Designing a minibinder against a FeoA-like protein

The target is a ferrous iron transporter FeoA-like domain-containing protein.

Target sequence: MVVSLTDIKSGSKVRVARIRGGLGIRQRLSCLGIHPGDIMLLQKSGFMKGPVLVNIHGNQVALGRGIATKILVEVE

Starting binder sequence: DFERRFERFARRIKRRYGVDLVLVRDEDGNYDVVFKDQLAARLARRGMSPEEREASVERLARIAEEAQRMLEQLLREAAQQ

The predicted pose of the binder on its target:
């Protein structure tokens, strides 16, 4: 089941299924190690808004909520 | 202008907190930001206690919230020109 990263609760391990958006967004996220197939640990997600914090490849990354919405994931 | 002002802000945040801010523009022209915590990466290589991990997450959350408010302000100012 594929859902937006913004729908995942803290503590979940997820796999990136697909990234919505243009080449610019996908290339920028790729530089951070975020591609389809990569595993992330969701560390914190604000209740109504605010950045979404993940750990990917050992790096702690906070994603603006607009970008996080475009990252579609499957719970592992 | 907006991108130049954002870069000055990003440099200040990196200097003060060790957090890299990356500006992302989508195909519709909307801006958003991504934050990479360089200090947390260095500490993770040495191992973090659960307490240190929680503090690191909370620290980045506060920085990211401040940066998002600043981005919204800069965008409002740009829209008035």
């Amino acid at each position: 089941m594929v859902v937006s990263l913004t729908d995942i609760k803290s503590g979940s391990k997820v796999r990136v299924a697909r990234i919505r958006g243009g080449l610019g967004i996908r290339q920028r996220l790729s530089c951070l190690g975020i591609h389809p197939g990569d595993i992330m640990l969701l560390q914190k997600s604000g209740f109504m808004k605010g950045p979404v914090l993940v750990n990917i490849h050992g790096n702690q990354v906070a994603l603006g909520r607009g970008i996080a919405t475009k990252i579609l994931v499957e719970v592992e | 202008d907006f991108e130049r002002r954002f870069e000055r802000f990003a440099r200040r945040i990196k200097r003060r907190y060790g957090v890299d801010l990356v500006l992302v523009r989508d195909e519709d022209g909307n801006y958003d930001v991504v934050f990479k915590d360089q200090l947390a990466a260095r500490l993770a290589r040495r191992g973090m206690s659960p307490e240190e991990r929680e503090a690191s997450v909370e620290r980045l959350a506060r920085i990211a919230e401040e940066a998002q408010r600043m981005l919204e302000q800069l965008l409002r100012e740009a829209a008035q020109q």

Every structure and outcome described here is a computed prediction, plausible but not verified by measurement.

1. How would D32I with F35W change the starting binder's interaction with the target? It is predicted to weaken it greatly. On the binder's second strand, Asp32 hydrogen-bonds to the backbone of target Gly66 and Ile67, while Phe35 lies against target Ala62 and pairs with its backbone. Isoleucine cannot make aspartate's side-chain bonds, and tryptophan adds bulk. Either could explain why this design has no reliable placement on the target. The starting design remains the running best.

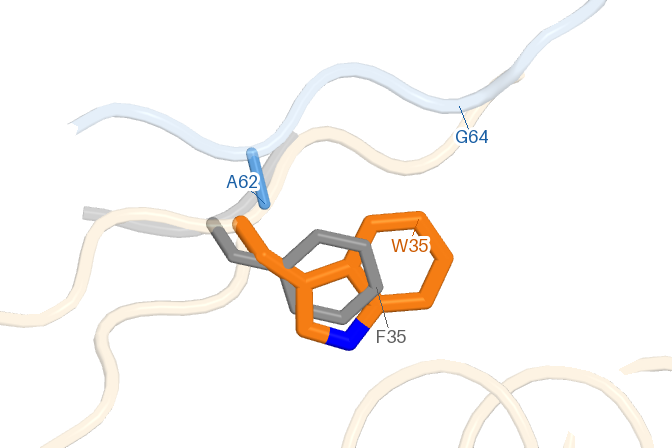
F35W near target Ala62 and Gly64, with the old side chain gray, the new one orange and target residues blue. Only one of the repeated predictions is pictured each time, with dashes for its possible hydrogen bonds; the text follows the consensus of the predictions, so the two can differ.

2. Is predicted binding better after V57N, or not? Not better, but worse. Val57, on the binder's third helix, rests against target Gln43 and Lys44, and with asparagine the complex becomes uncertain. Those polar target residues have hydrocarbon stems, which probably suit a nonpolar neighbor better than an amide. Valine stays.

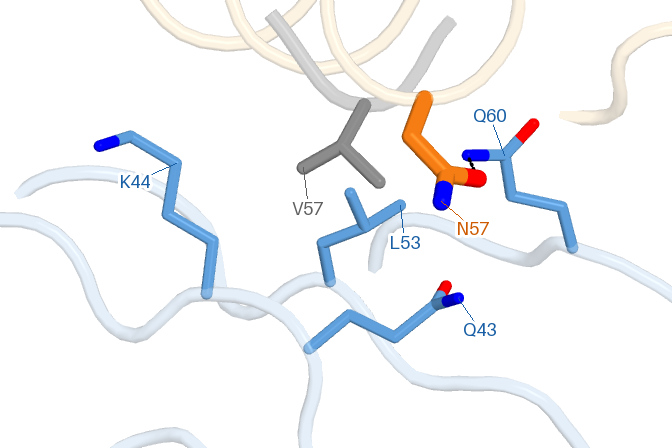
V57N beside target Gln43, Lys44, Leu53 and Gln60.

3. Would the D26I and D32L variant hurt the binder's grip? Yes, predicted binding is far weaker. Asp26, on the binder's first strand, touches target Ile25 and forms a salt bridge with target Lys70. This design removes both that charge and the carboxylate that binder Asp32 offers the target backbone, and no dependable bound arrangement emerges. Losing these polar anchors is a likely cause, though their shares cannot be separated. Neither replacement is kept.

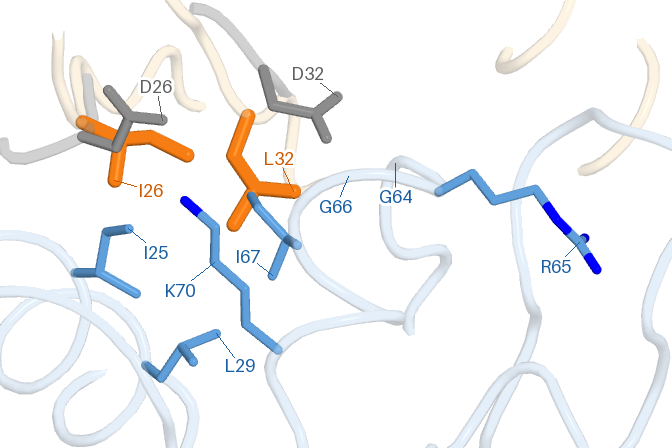
D26I and D32L, laid onto the earlier design's pose, near target Ile25, Gly66, Ile67 and Lys70.

4. How would A44N with V57T change the interaction? It is expected to weaken it. Ala44, on the binder's second helix, has no lasting target contact, whereas threonine at 57 puts a hydroxyl into the side chain that meets target Gln43 and Lys44. Added polarity there may again be the problem, but the new contacts are uncertain and A44N could also contribute. Both are dropped.

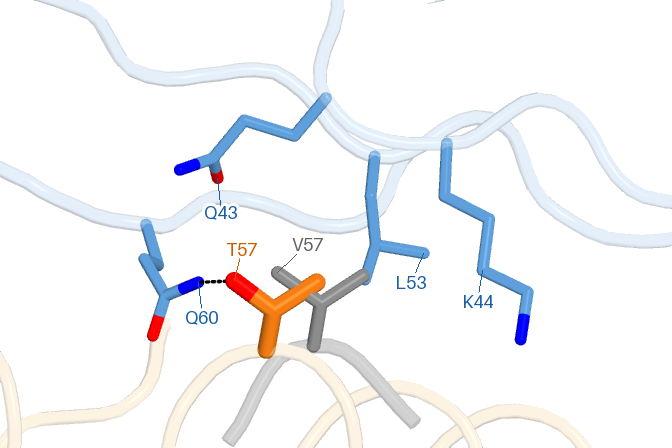
V57T with target Gln43, Lys44, Leu53 and Gln60.

5. Is predicted binding better after D32R, or not? It is much worse, and the binder has no clear seat on the target. This design isolates binder Asp32, which meets target Gly64, Gly66 and Ile67 where a helix begins. Exposed backbone NH groups at a helix start favor a short, negatively charged acceptor. That would explain why arginine, like isoleucine and leucine, makes a poor substitute. Aspartate stays.

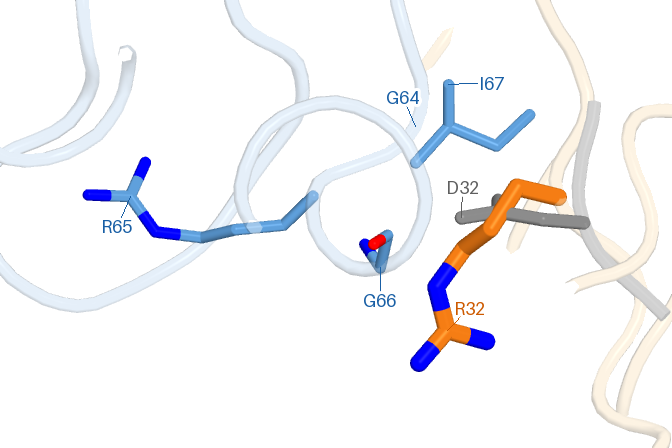
D32R, laid onto the earlier design's pose, beside target Gly64, Arg65, Gly66 and Ile67.

6. Would the S56M variant hurt the binder's grip? Yes, it is predicted to weaken binding. Ser56, on the binder's third helix, hydrogen-bonds to target Gln60 through both its backbone and its side chain. Methionine is longer and lacks the hydroxyl, so it probably disrupts this close polar fit, although its own contacts cannot be established. The running best is unchanged.

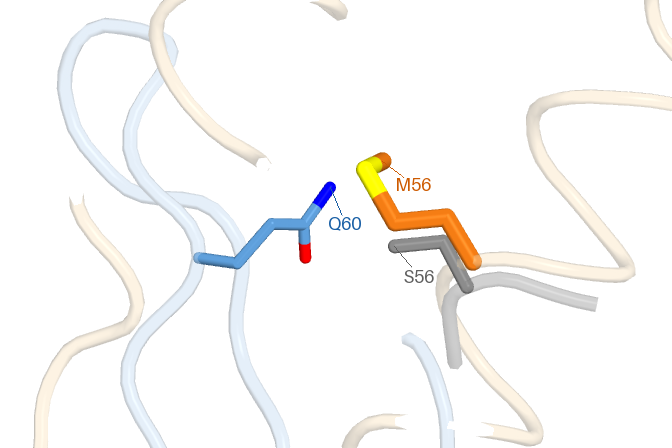
S56M next to target Gln60.

7. How would S56Q change the interaction? It would weaken it, according to the prediction. Glutamine can form hydrogen bonds, yet it yields no trustworthy complex in which to replace serine's link to target Gln60. Taken with the methionine result, this suggests that binder position 56 needs a short side chain and that polarity alone is insufficient. Serine is retained.

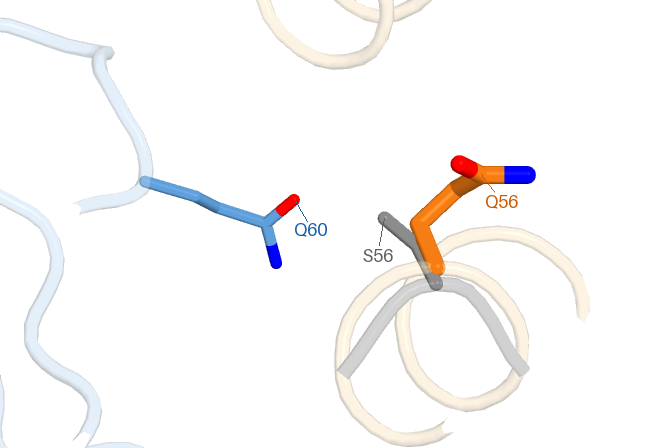
S56Q next to target Gln60.

8. Is predicted binding better after E27S with A61L, or not? No, it is worse. Glu27, in a binder loop, touches target Gly21, and Ala61, on the binder's third helix, fits against target Lys44 and Leu53. Leucine may crowd a space suited to a methyl group, or serine may shorten the loop's reach. With the bound geometry in doubt, neither can be singled out, and both are discarded.

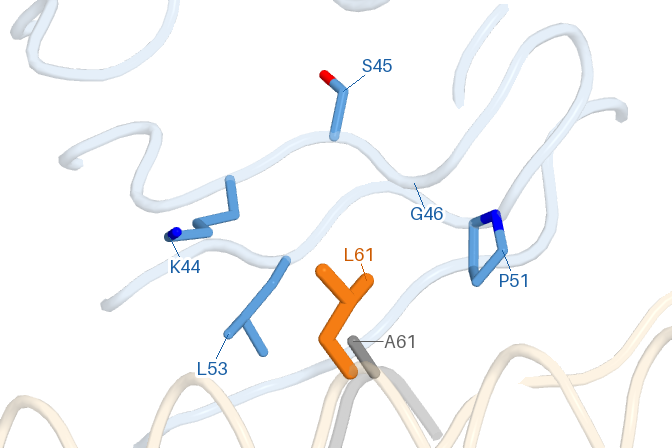
A61L among target Lys44, Pro51 and Leu53.

9. Would the R25K and D37H variant hurt the binder's grip? Yes, weaker binding is expected, with no well-defined complex. Arg25, on the binder's first strand, only grazes target Ile25. Asp37, on its second strand, bonds to target Gln60 through both backbone and side chain. Histidine changes the shape and charge at that closer contact, making it the likelier cause, though it is not tested alone. Neither replacement is carried forward.

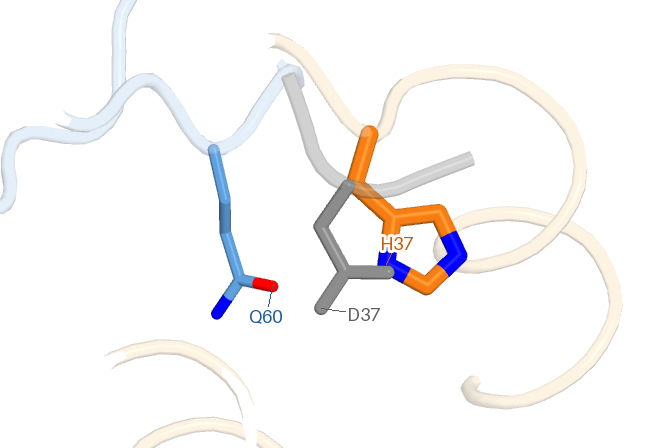
D37H beside target Gln60.

10. How would D26R change the interaction? It is predicted to weaken it. Binder Asp26 pairs with the positive charge of target Lys70, so arginine would exchange an attraction for a possible repulsion. Where the arginine settles is unclear, but loss of that attraction fits both this design and the one containing D26I. The starting design is still the running best.

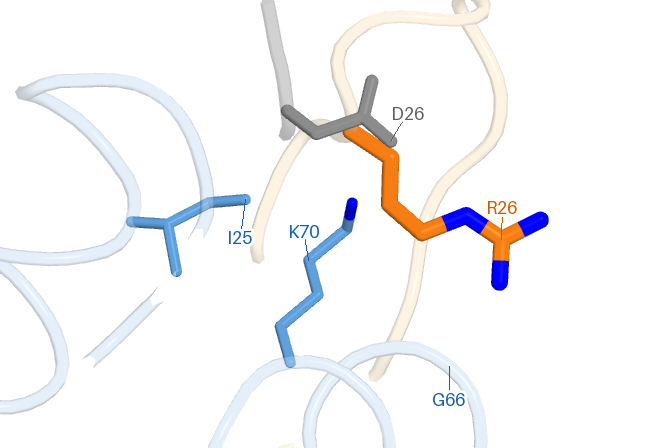
D26R near target Ile25, Gly66 and Lys70.

11. Is predicted binding better after E27K, or not? It is worse, and the binder's placement becomes unreliable. In the running best, binder Glu27 simply leans on target Gly21, a contact that does not explain the loss. Reversing the charge in the neighborhood of target Lys70 might matter in this sequence context. Glutamate stays.

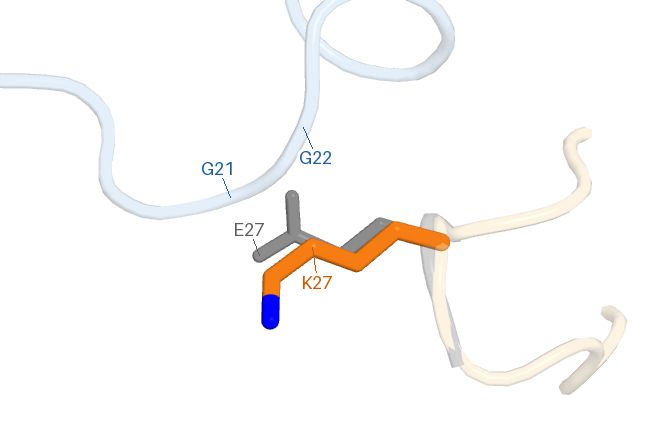
E27K beside target Gly21 and Gly22.

12. Would the V34I variant hurt the binder's grip? No, it is predicted to improve it greatly. Val34, on the binder's second strand, contacts target Leu32 and Leu63. Isoleucine keeps both and also reaches target Ile67, probably filling this hydrophobic patch more fully while preserving the branched shape that suits a strand. Elsewhere, binder Glu27 gains a salt bridge with target Lys70, binder Lys36 shifts from target Asn59 to Leu32, and binder Asp37 settles against target Gln60. This design becomes the running best.

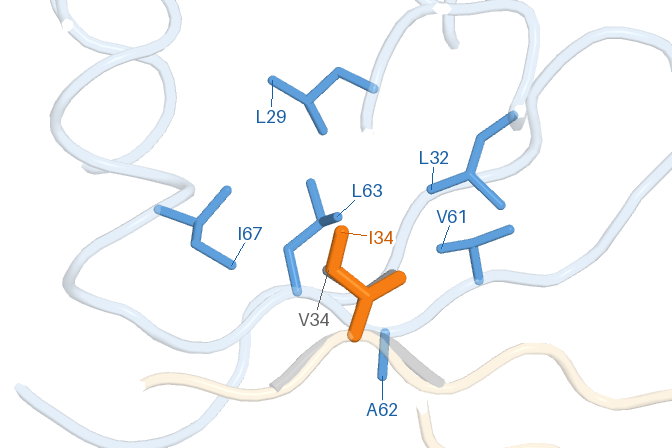
V34I among target Leu29, Leu32, Leu63 and Ile67.

13. How would V24L with L60Y change the interaction? It is expected to weaken it severely. Val24, on the binder's first strand, meets target Ile25, Arg28 and Ile67. Leu60, on the binder's third helix, covers target Leu53, Gln60, Val61 and Ala62. Leucine's different branching could disturb the first site, or tyrosine could bury an unpaired hydroxyl at the second. No credible bound structure is available to decide, and the running best keeps only V34I.

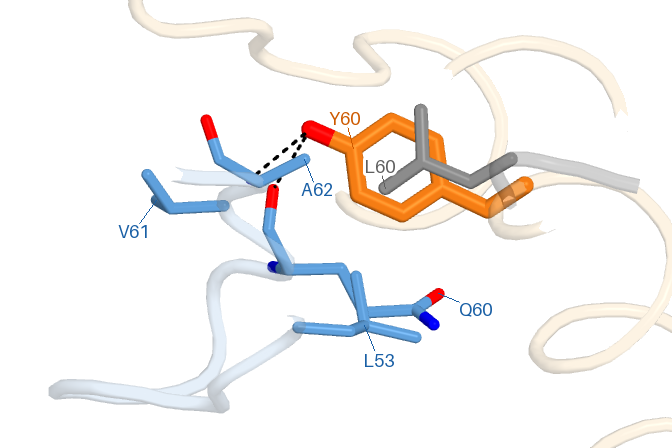
L60Y with target Leu53, Gln60, Val61 and Ala62.

14. Is predicted binding better after V33I with F35I, or not? Better, yes. On the binder's second strand, position 33 keeps its backbone hydrogen bond to target Gly64, and position 35 still pairs with and rests against target Ala62. Binder Ala61 loses touch with target Leu53. These contacts do not explain the gain. Isoleucine may steady the strand or improve the binder's internal packing, but neither replacement can be credited alone. Both join V34I in the running best.

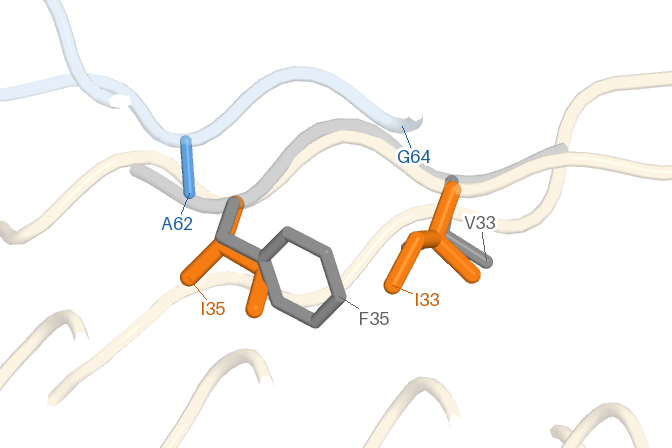
V33I and F35I alongside target Ala62 and Gly64.

15. Would the R53Q and Q68L variant hurt the binder's grip? No, predicted binding holds about steady. On the binder's third helix, Arg53 only brushes target Gln60, and glutamine there makes no persistent contact. Leucine at 68 touches target Pro51, as glutamine does in the running best. Binder Ala61 regains target Leu53 and binder Glu65 meets target Pro51, without evident net benefit. Neither replacement is adopted.

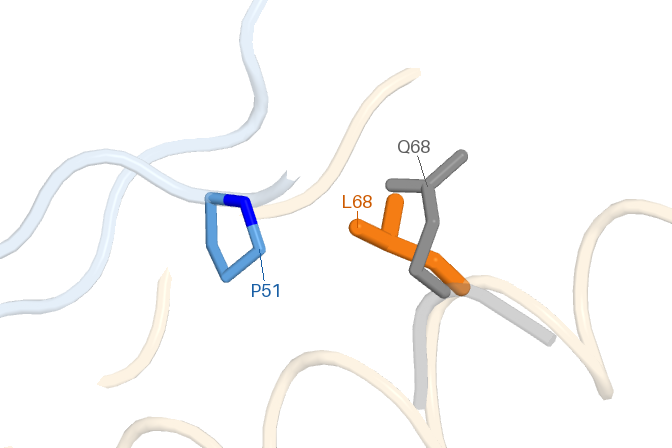
Q68L beside target Pro51.

16. How would E27K with E58N change the interaction? It likely wouldn't change the predicted strength. Binder Glu27 now touches target Gly21, bonds to the Gly22 backbone and forms a salt bridge with Lys70, whereas lysine only rests against Gly22. At binder position 58, on the third helix, a salt bridge with target Lys44 becomes a hydrogen bond. Meanwhile, binder Asp26 picks up the backbone bond to target Gly22, and binder Val24 and Ala61 gain contact with target Ile25 and Leu53, respectively. These adjustments, or the revised second strand, may explain why E27K is tolerated here but not in design 11. The running best stands.

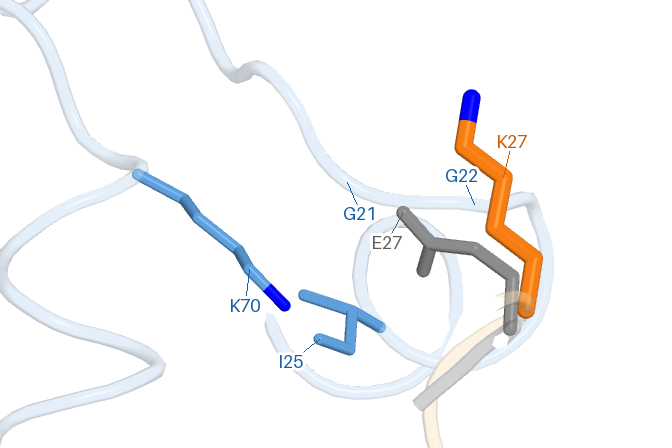
E27K near target Gly21, Gly22, Ile25 and Lys70.

17. Is predicted binding better after R12E, or not? Not better, but essentially unchanged. Position 12 lies on the binder's first helix, and neither arginine nor glutamate there keeps contact with the target. The charge reversal is probably too far from the interface to matter, and it is not kept.

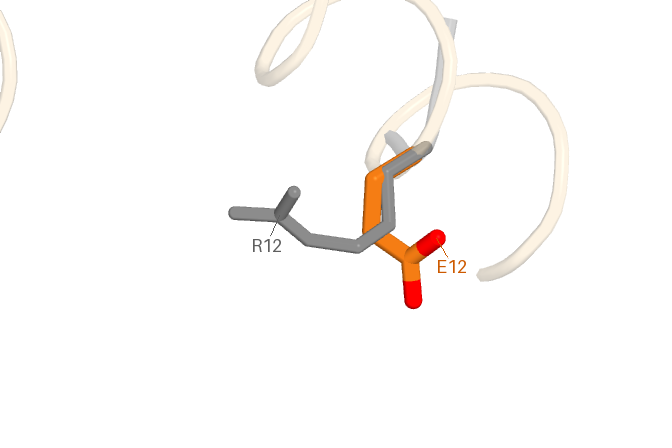
R12E, with no target residue close enough to be drawn.

18. Would the V57I and L60F variant hurt the binder's grip? No, binding is expected to stay about the same. Isoleucine at binder position 57 retains target Gln43 but loses Lys44, while phenylalanine at 60 covers target Leu53, Gln60, Val61 and Ala62 just as leucine does. Both remain nonpolar, which may be why they are tolerated. An aromatic ring can evidently fit here, so the loss in design 13 may owe more to tyrosine's hydroxyl or to V24L. Neither replacement is carried forward.

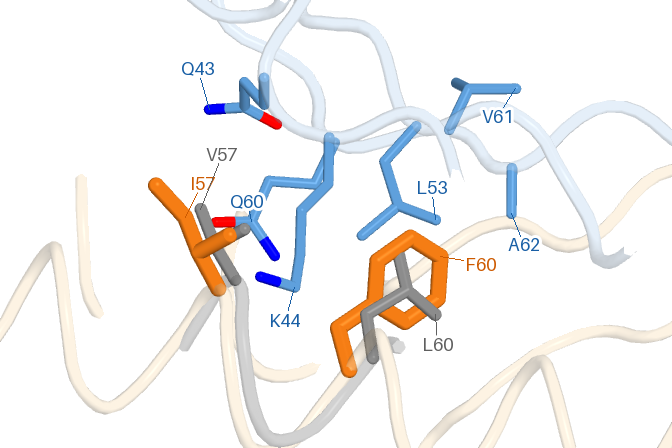
V57I and L60F with target Gln43, Lys44, Leu53, Gln60, Val61 and Ala62.

The best design overall is design 14, which carries V33I, V34I and F35I and is predicted to bind far better than the starting binder.

Final binder sequence: DFERRFERFARRIKRRYGVDLVLVRDEDGNYDIIIKDQLAARLARRGMSPEEREASVERLARIAEEAQRMLEQLLREAAQQ

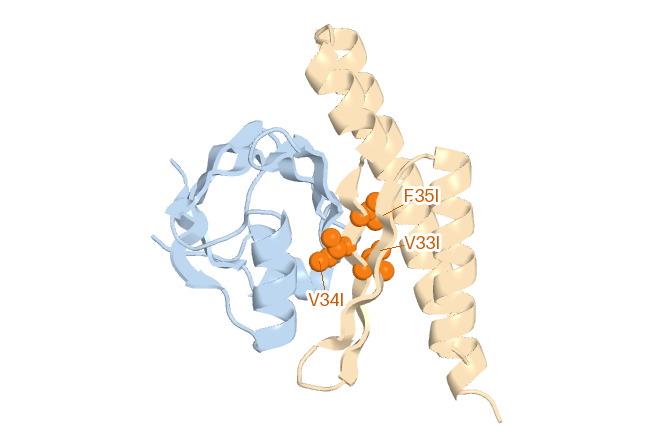
The whole final complex, with the target pale blue, the binder pale orange and the side chains that differ from the start as orange spheres.

The predictions favor a binder whose second strand pairs with the backbone of target Gln60, Ala62 and Gly64. The clearest gain comes from isoleucine at binder position 34, against the hydrophobic patch of target Leu32, Leu63 and Ile67. Flanking isoleucines at 33 and 35 help when introduced together.

Around that strand, the predictions favor short polar side chains on the binder: Asp32 at the start of the target helix bearing Gly66 and Ile67, Ser56 and probably Asp37 at target Gln60, and Asp26 near target Ile25 and Lys70. The binder's third helix appears to want nonpolar residues at 57 and 60, and perhaps a small one at 61.

The changes to avoid are replacing binder Asp32, reversing the charge at 26, lengthening 56, making 57 polar, and combining V24L with L60Y. Once the isoleucines are in place, the replacements tried at binder positions 12, 27, 53, 58 and 68 are tolerated but offer no predicted advantage.